Engineer: The target is the ribonuclease VapC from an Omnitrophica bacterium, possibly just one domain of it. Its sequence is: MIVLDTHVLIWLALIPGNLSKTASARISEESLAISAIAFLEIGHLLRKGRLKISATLTEFVNSLIETYEIEVIPLTPEIVEISIALLPEVNADPADRIIAASAIYLNAPLVTKDKNLRKAKIVSTVW

The binder is a nanobody of 113 residues, and it starts as: QVQLVESGGGLVQPGRSLRLSCAASGYPVSDLHMAWYRQAPGKQRELVASILYIGKKKYADSVKGRFTISRDNGKNTVYLQMNSLKPEDTAVYYCNVLFNDYWGQGTQVTVSS

The predicted pose of the binder on its target:
Amino acid sequence: MIVLDTHVLIWLALIPGNLSKTASARISEESLAISAIAFLEIGHLLRKGRLKISATLTEFVNSLIETYEIEVIPLTPEIVEISIALLPEVNADPADRIIAASAIYLNAPLVTKDKNLRKAKIVSTVW
Amino acid sequence: QVQLVESGGGLVQPGRSLRLSCAASGYPVSDLHMAWYRQAPGKQRELVASILYIGKKKYADSVKGRFTISRDNGKNTVYLQMNSLKPEDTAVYYCNVLFNDYWGQGTQVTVSS
Repeated sequence: MIVLDTHVLIWLALIPGNLSKTASARISEESLAISAIAFLEIGHLLRKGRLKISATLTEFVNSLIETYEIEVIPLTPEIVEISIALLPEVNADPADRIIAASAIYLNAPLVTKDKNLRKAKIVSTVW
Repeated sequence: QVQLVESGGGLVQPGRSLRLSCAASGYPVSDLHMAWYRQAPGKQRELVASILYIGKKKYADSVKGRFTISRDNGKNTVYLQMNSLKPEDTAVYYCNVLFNDYWGQGTQVTVSS
């Protein structure tokens, strides 16, 4: 099992050529999971005009989950607790911390391009 | 922007074969999720076949075993090989980039005696 961060999920759908060879190989070989918080992040990107899609958020996300058989990880008290413990080493963005905490909770690698997460060594990362 | 141009449609007798081509420009097909849809008159557009960027292929049950999707990255082209054609395969066939809503203009396939 591998956990995708929100940008990796968006690239997988829209611009899979942006994925590294390593990330692409793992995505093809492993079961995939995402945090439910990624839906909120996508919604904010759409609202701000930083992401443009022709479908609704619901249609886009549901189609992607079905296509790649992605497991959706709920926001649980245990995951929130891990996310708080990551401060101050992970940035202050709550969504990024929850995604990293979800990977830690599952004992699964996080697919991310974020250099700060990859350097911090607090979660196993793939890129 | 991705531009898609379908070709290879025509009138054929039942039991015969056609190969459709989708020439893409603006982005490599090897880095996209590509699909063929079809729409018969008065019906909803339906997915026929897809090839994900990682190479995984999927087919509608109605065409499984008869149709094959493939791509040629050197020609930046996606193909639909349609064997053992039936009258119910009569439709306009569209090439599409999944999730991005890029569509070609379509090519007509008519299967009749």

Where on the target does it sit?

Analyst: On a mostly helical surface that includes target residues L12, A13, P16 and S24 from early in the chain, and L64, T67 and Y68 from further along. All three of the nanobody's CDR loops reach it. Numbering runs sequentially along each chain and follows no antibody scheme. Every structure and outcome here is a computed prediction, not a measurement.

Engineer: Each step makes a substitution in the best design so far, which we'll call the template. How would you classify the effect of K56S on affinity: enhancing, neutral or detrimental?

Analyst: Detrimental, and by a large predicted margin. Binder K56, in CDR2, has no stable contact with the target in the starting design, yet with serine there the nanobody can't be placed reliably. The substitution removes a positive charge and a long side chain, but the starting contacts don't explain why that matters. The template keeps K56.

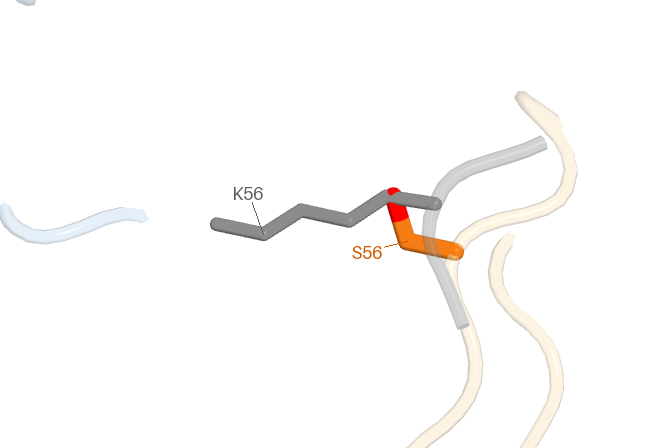
Close-up of K56S, with the old side chain in gray and the new one in orange; target residues, blue in these views, are too distant to appear here. The close-ups each come from a single predicted structure, whose polar contacts are dashed; some don't hold up in repeat predictions, and the text doesn't count them.

Engineer: I'm worried F99N might wreck binding. Should I be?

Analyst: Yes, binding is predicted to worsen sharply. Binder F99, in CDR3, rests its ring against target A13, S63, L64 and T67. With asparagine, no trustworthy bound arrangement emerges. A short polar amide is probably a poor replacement for a broad nonpolar ring on this patch, so F99 stays.

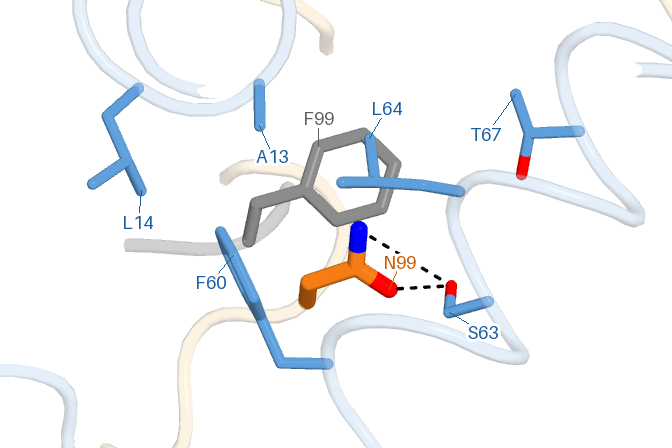
F99N in the binder, beside target A13, L14, F60, S63, L64 and T67.

Engineer: Is F99Q an upgrade?

Analyst: No, it's predicted to be a severe downgrade. Again the complex is too uncertain for new contacts to be read. Glutamine reaches further than asparagine but still ends in an amide, which suggests that extra length can't replace the ring's fit against target A13 and L64. The template is unchanged.

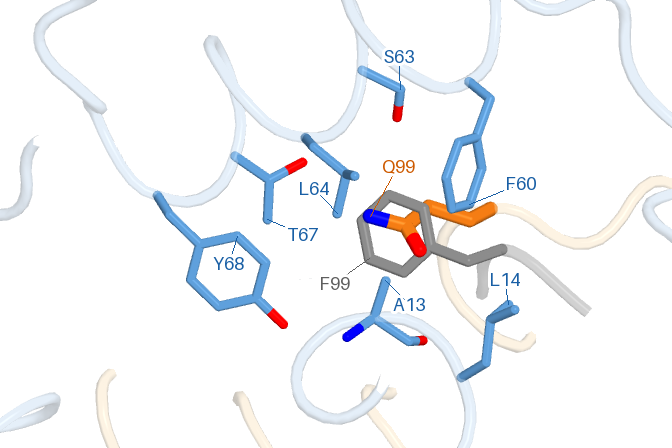
F99Q in the binder, with target residues including A13, F60, L64 and Y68.

Engineer: Is the Y53I variant a stronger binder?

Analyst: No, it's expected to be a much weaker one. Binder Y53, in CDR2, lies against target L12, P16, L19 and S24 and hydrogen bonds to that serine. The isoleucine variant has no dependable placement. It lacks both the ring and the hydroxyl, and either loss could be responsible. Y53 stays.

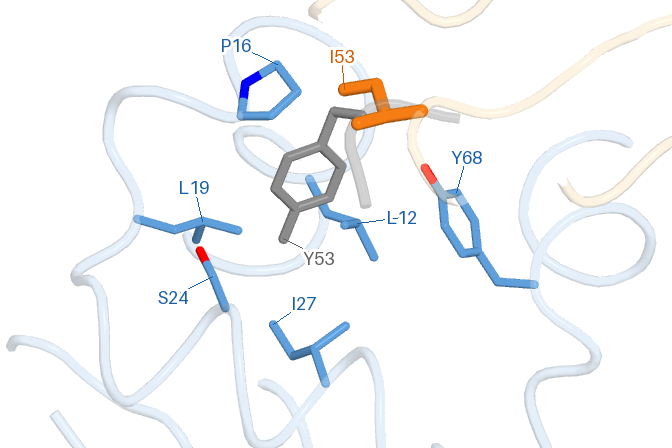
Y53I in the binder, among target L12, P16, L19, S24, I27 and Y68.

Engineer: Is L32G enhancing, neutral or detrimental for affinity?

Analyst: Enhancing, according to the prediction. Binder L32, in CDR1, only grazes target P16, and glycine does the same. The new contact is elsewhere, as binder I54 now leans on target Y68. Removing a bulky side chain and freeing the backbone may let the loops settle better, though that is an inference. G32 enters the template.

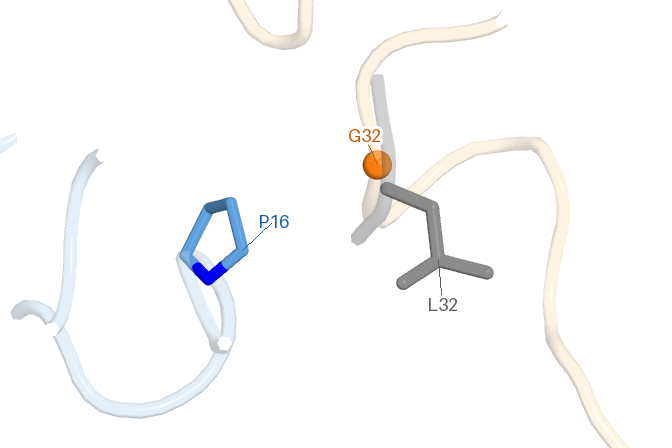
L32G in the binder, next to target P16.

Engineer: Should I worry that L98I might ruin binding?

Analyst: No, it's predicted to enhance it. Binder L98, in CDR3, just brushes target A13, and isoleucine makes no lasting contact at all. Nearby, however, binder N100 gains a hydrogen bond to the backbone of target L14, and binder D101 gains one to target S54. Binder K58 loses its hydrogen bond to the backbone of target T67. Isoleucine branches closer to the main chain than leucine, so it may favor a CDR3 shape that presents its neighbors better. I98 is carried forward with G32.

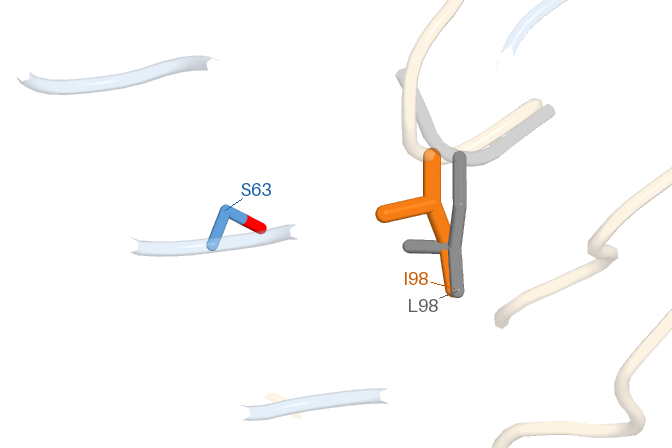
L98I in the binder, with target S63.

Engineer: Does H33N count as an upgrade?

Analyst: Yes, a predicted upgrade. In the template, binder H33 of CDR1 touches target A13 and Y68, and hydrogen bonds to Y68 and the backbone of L12. Asparagine keeps those bonds, stays against Y68 and adds a hydrogen bond to the backbone of A13. Its compact amide seems well matched to this stretch of target main chain. Around it, binder D31 picks up contact with target G17, binder Y53 with target L19, and binder F99 with target Y68. N33 joins the template.

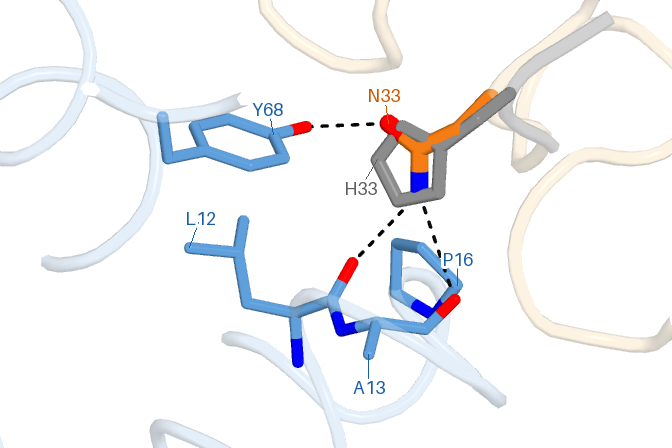
H33N in the binder, facing target L12, A13, P16 and Y68.

Engineer: Does D31E make a stronger binder?

Analyst: No, it's predicted to bind about as well. Binder D31, in CDR1, sits against target G17, and so does glutamate. The charge is the same, and the added length apparently finds nothing new to hold. The template retains D31.

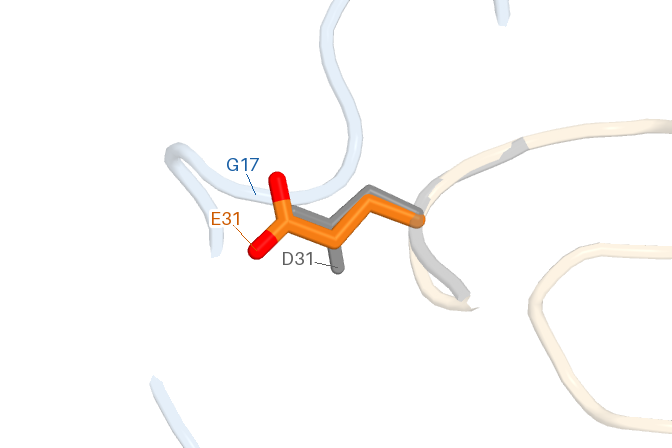
D31E in the binder, alongside target G17.

Engineer: How does N33W affect affinity: is it enhancing, neutral or detrimental?

Analyst: Strongly detrimental, as modelled. Binder N33 hydrogen bonds to target Y68 and to the backbone of target L12 and A13, whereas the tryptophan variant yields no credible complex. The large indole can't reproduce the amide's bonding pattern and probably crowds the space. N33 stays.

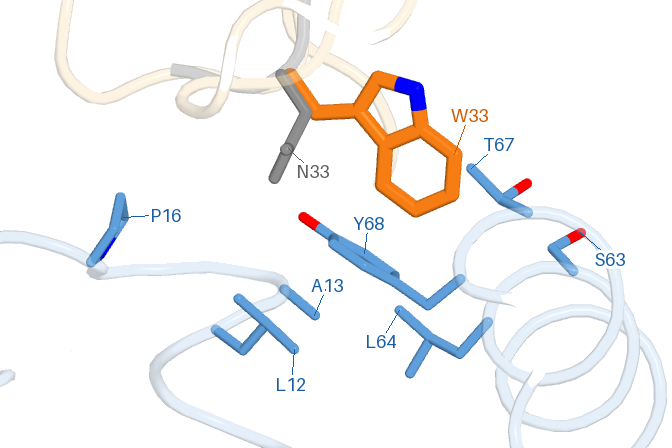
N33W in the binder, with target residues including L12, A13, P16 and Y68.

Engineer: I'm concerned Y53L could spoil binding. Is that justified?

Analyst: Yes, predicted binding is far worse. Here binder Y53 contacts target P16, L19 and S24, with its hydrogen bond to S24. Leucine nestles among target L12, L19, S24, I27 and Y68, and its backbone hydrogen bonds to Y68, but the P16 contact and the S24 bond are gone. Binder I54 gains target S24 while losing Y68, binder D31 leaves target G17, and binder N100 loses its bond to the backbone of target L14.

Together with Y53I, this suggests that being hydrophobic isn't enough at this position. Tyrosine's shape and hydroxyl may help align the wider interface, and the template keeps it.

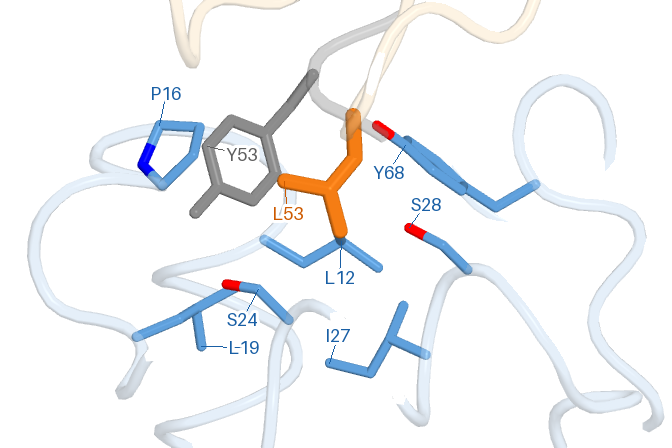
Y53L in the binder, surrounded by target L12, P16, L19, S24, I27, S28 and Y68.

Engineer: On the present template, is F99N an upgrade?

Analyst: No, it's still a major downgrade in the prediction. Binder F99 now reaches target Y68 as well as A13, S63, L64 and T67, and asparagine again leaves the binding mode unresolved. The substitutions adopted so far don't appear to make the ring dispensable, so it stays.

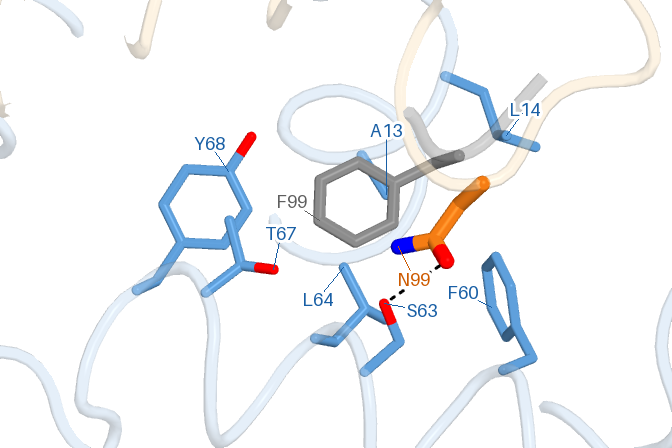
F99N in the binder, near target A13, L14, F60, S63, L64, T67 and Y68.

Engineer: And is F99Q a stronger binder on this template?

Analyst: No, it's computed to be far weaker. Where phenylalanine covers the target patch around A13 and L64, glutamine gives no reliable structure to inspect. Burying an amide costs its hydrogen bonds to water, and this patch may offer little in return. The template holds on to F99.

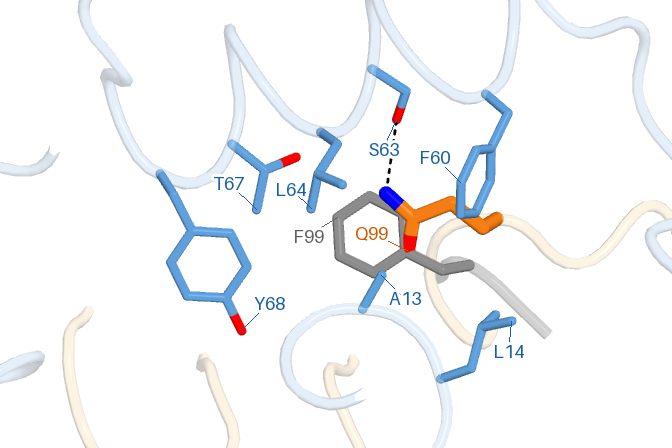
F99Q in the binder, shown with target residues including A13, S63, L64, T67 and Y68.

Engineer: Would you call L52Y enhancing, neutral or detrimental?

Analyst: Detrimental, with a large drop in predicted affinity. Binder L52, in CDR2, presses against target T67 and Y68, while tyrosine keeps only T67. Binder N33 also stops packing against target Y68, binder Y53 loses target L19, and binder F99 loses target A13.

New polar contacts do appear. Binder K56 hydrogen bonds to the backbone of target T67, binder K58 forms a salt bridge with target E66, and binder F99 makes a hydrogen bond with target S54, backbone to backbone. The larger ring plausibly shifts the nanobody out of its close fit, and those gains don't make up for it. L52 stays.

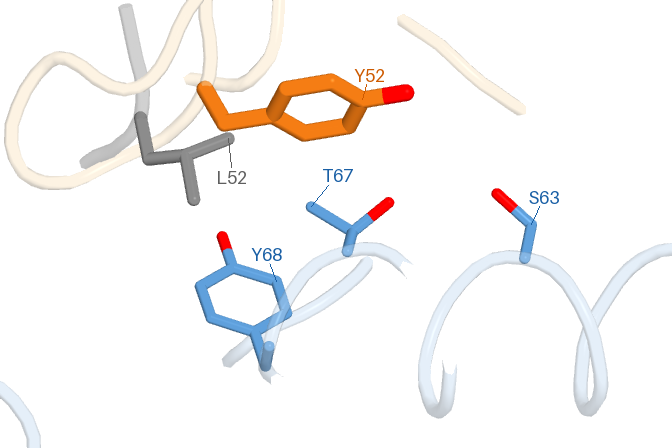
L52Y in the binder, opposite target S63, T67 and Y68.

Engineer: Should I be worried about F99Y wrecking binding?

Analyst: Yes, binding is expected to suffer badly. Tyrosine keeps phenylalanine's contacts with target A13, S63 and L64 and adds target F60. It loses target Y68, though, and trades packing against target T67 for a hydrogen bond. So an aromatic ring alone doesn't suffice. The hydroxyl may be costly to bury or may push the ring out of place. The template is unchanged.

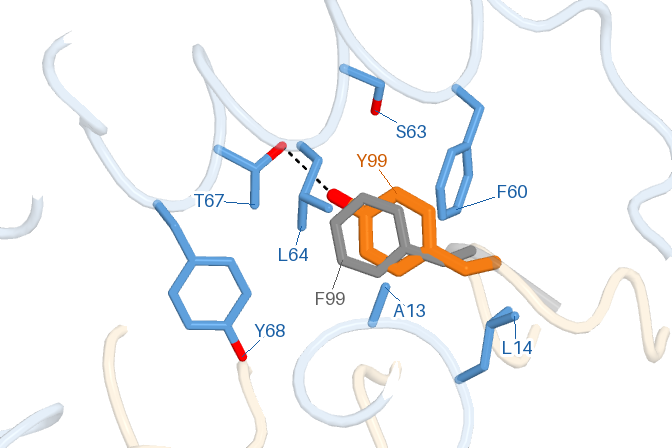
F99Y in the binder, with target residues including A13, F60, S63, L64, T67 and Y68.

Engineer: Is I54G an upgrade?

Analyst: No, the prediction is a steep downgrade. Binder I54, in CDR2, rests on target S28 and Y68, while glycine merely skims S28. Losing the nonpolar side chain is the likely cause, and a looser loop could add to it. I54 stays.

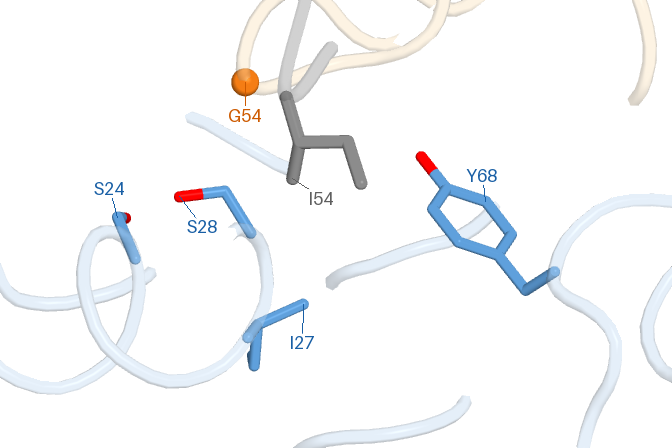
I54G in the binder, beside target S24, I27, S28 and Y68.

Engineer: Does the F99L variant bind more strongly?

Analyst: No, its modelled binding is much weaker. Leucine still meets target A13, S63 and L64 and also touches F60, but it loses phenylalanine's contacts with target T67 and Y68. Next door, binder N100 loses both its packing and its hydrogen bond with target L14. Leucine is nonpolar, but it seems to lack the reach and flat face needed to span the patch. F99 remains.

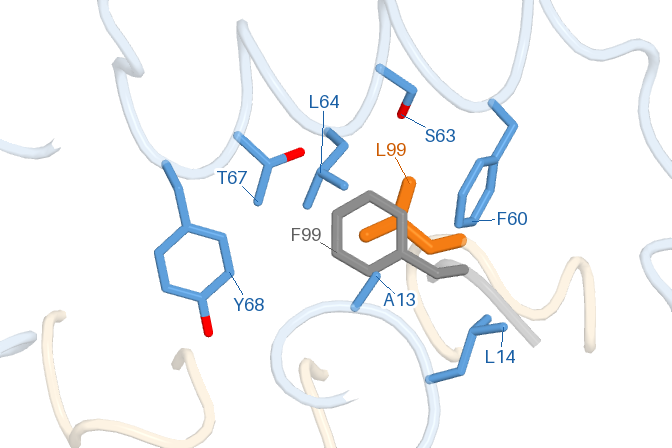
F99L in the binder, among target A13, L14, F60, S63, L64, T67 and Y68.

Engineer: How would you classify D31N: enhancing, neutral or detrimental?

Analyst: Neutral for predicted affinity. Asparagine lies against target G17 just as aspartate does. Taken with D31E, this suggests that neither the negative charge nor the exact length matters much at binder position 31. The template keeps D31.

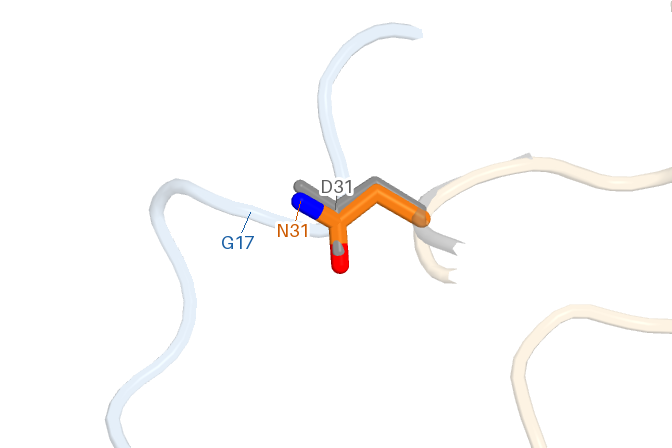
D31N in the binder, next to target G17.

Engineer: I'm worried I54V might damage binding. Should I be?

Analyst: No, it's predicted to leave binding about the same. Valine preserves isoleucine's contacts with target S28 and Y68 and adds target I27, while binder F99 picks up target F60. A slightly smaller branched side chain apparently does the job that glycine can't. With no clear gain, I54 stays.

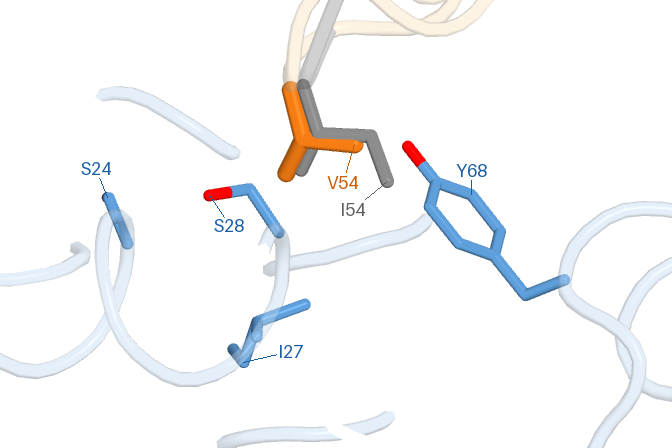
I54V in the binder, facing target S24, I27, S28 and Y68.

Engineer: Which design is best overall?

Analyst: The one carrying L32G/H33N/L98I. It's predicted to bind far better than the starting design, and its interface is modelled with confidence. Its sequence is: QVQLVESGGGLVQPGRSLRLSCAASGYPVSDGNMAWYRQAPGKQRELVASILYIGKKKYADSVKGRFTISRDNGKNTVYLQMNSLKPEDTAVYYCNVIFNDYWGQGTQVTVSS

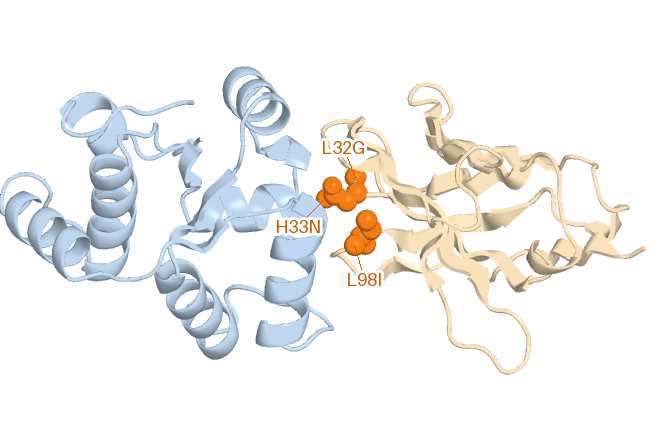
The whole final complex, with the target in pale blue, the binder in pale orange and the side chains changed by L32G/H33N/L98I as orange spheres.

Engineer: So what does this target want from a binder?

Analyst: The predictions favor phenylalanine at binder position 99, spanning target A13, S63, L64, T67 and Y68, and tyrosine at binder position 53, lying against target P16 and L19 and hydrogen bonding to S24. At binder position 33 they favor a small amide that bonds to target Y68 and the backbone of L12 and A13. Branched nonpolar side chains complete the packing around that target tyrosine, with leucine at binder position 52 and isoleucine or valine at 54.

Binder G32 and I98 appear to help indirectly, perhaps through loop shape. In the best design, binder N100 hydrogen bonds to the backbone of target L14, binder D101 hydrogen bonds to target S54, and binder K56 forms a salt bridge with target E69. Binder position 31 accepts aspartate, glutamate or asparagine.

On the binder, the predictions argue against amides, leucine or tyrosine at 99, leucine or isoleucine at 53, tryptophan at 33, tyrosine at 52, glycine at 54 and serine at 56. They favor new hydrogen bonds when the close packing survives, and disfavor those gained at its expense.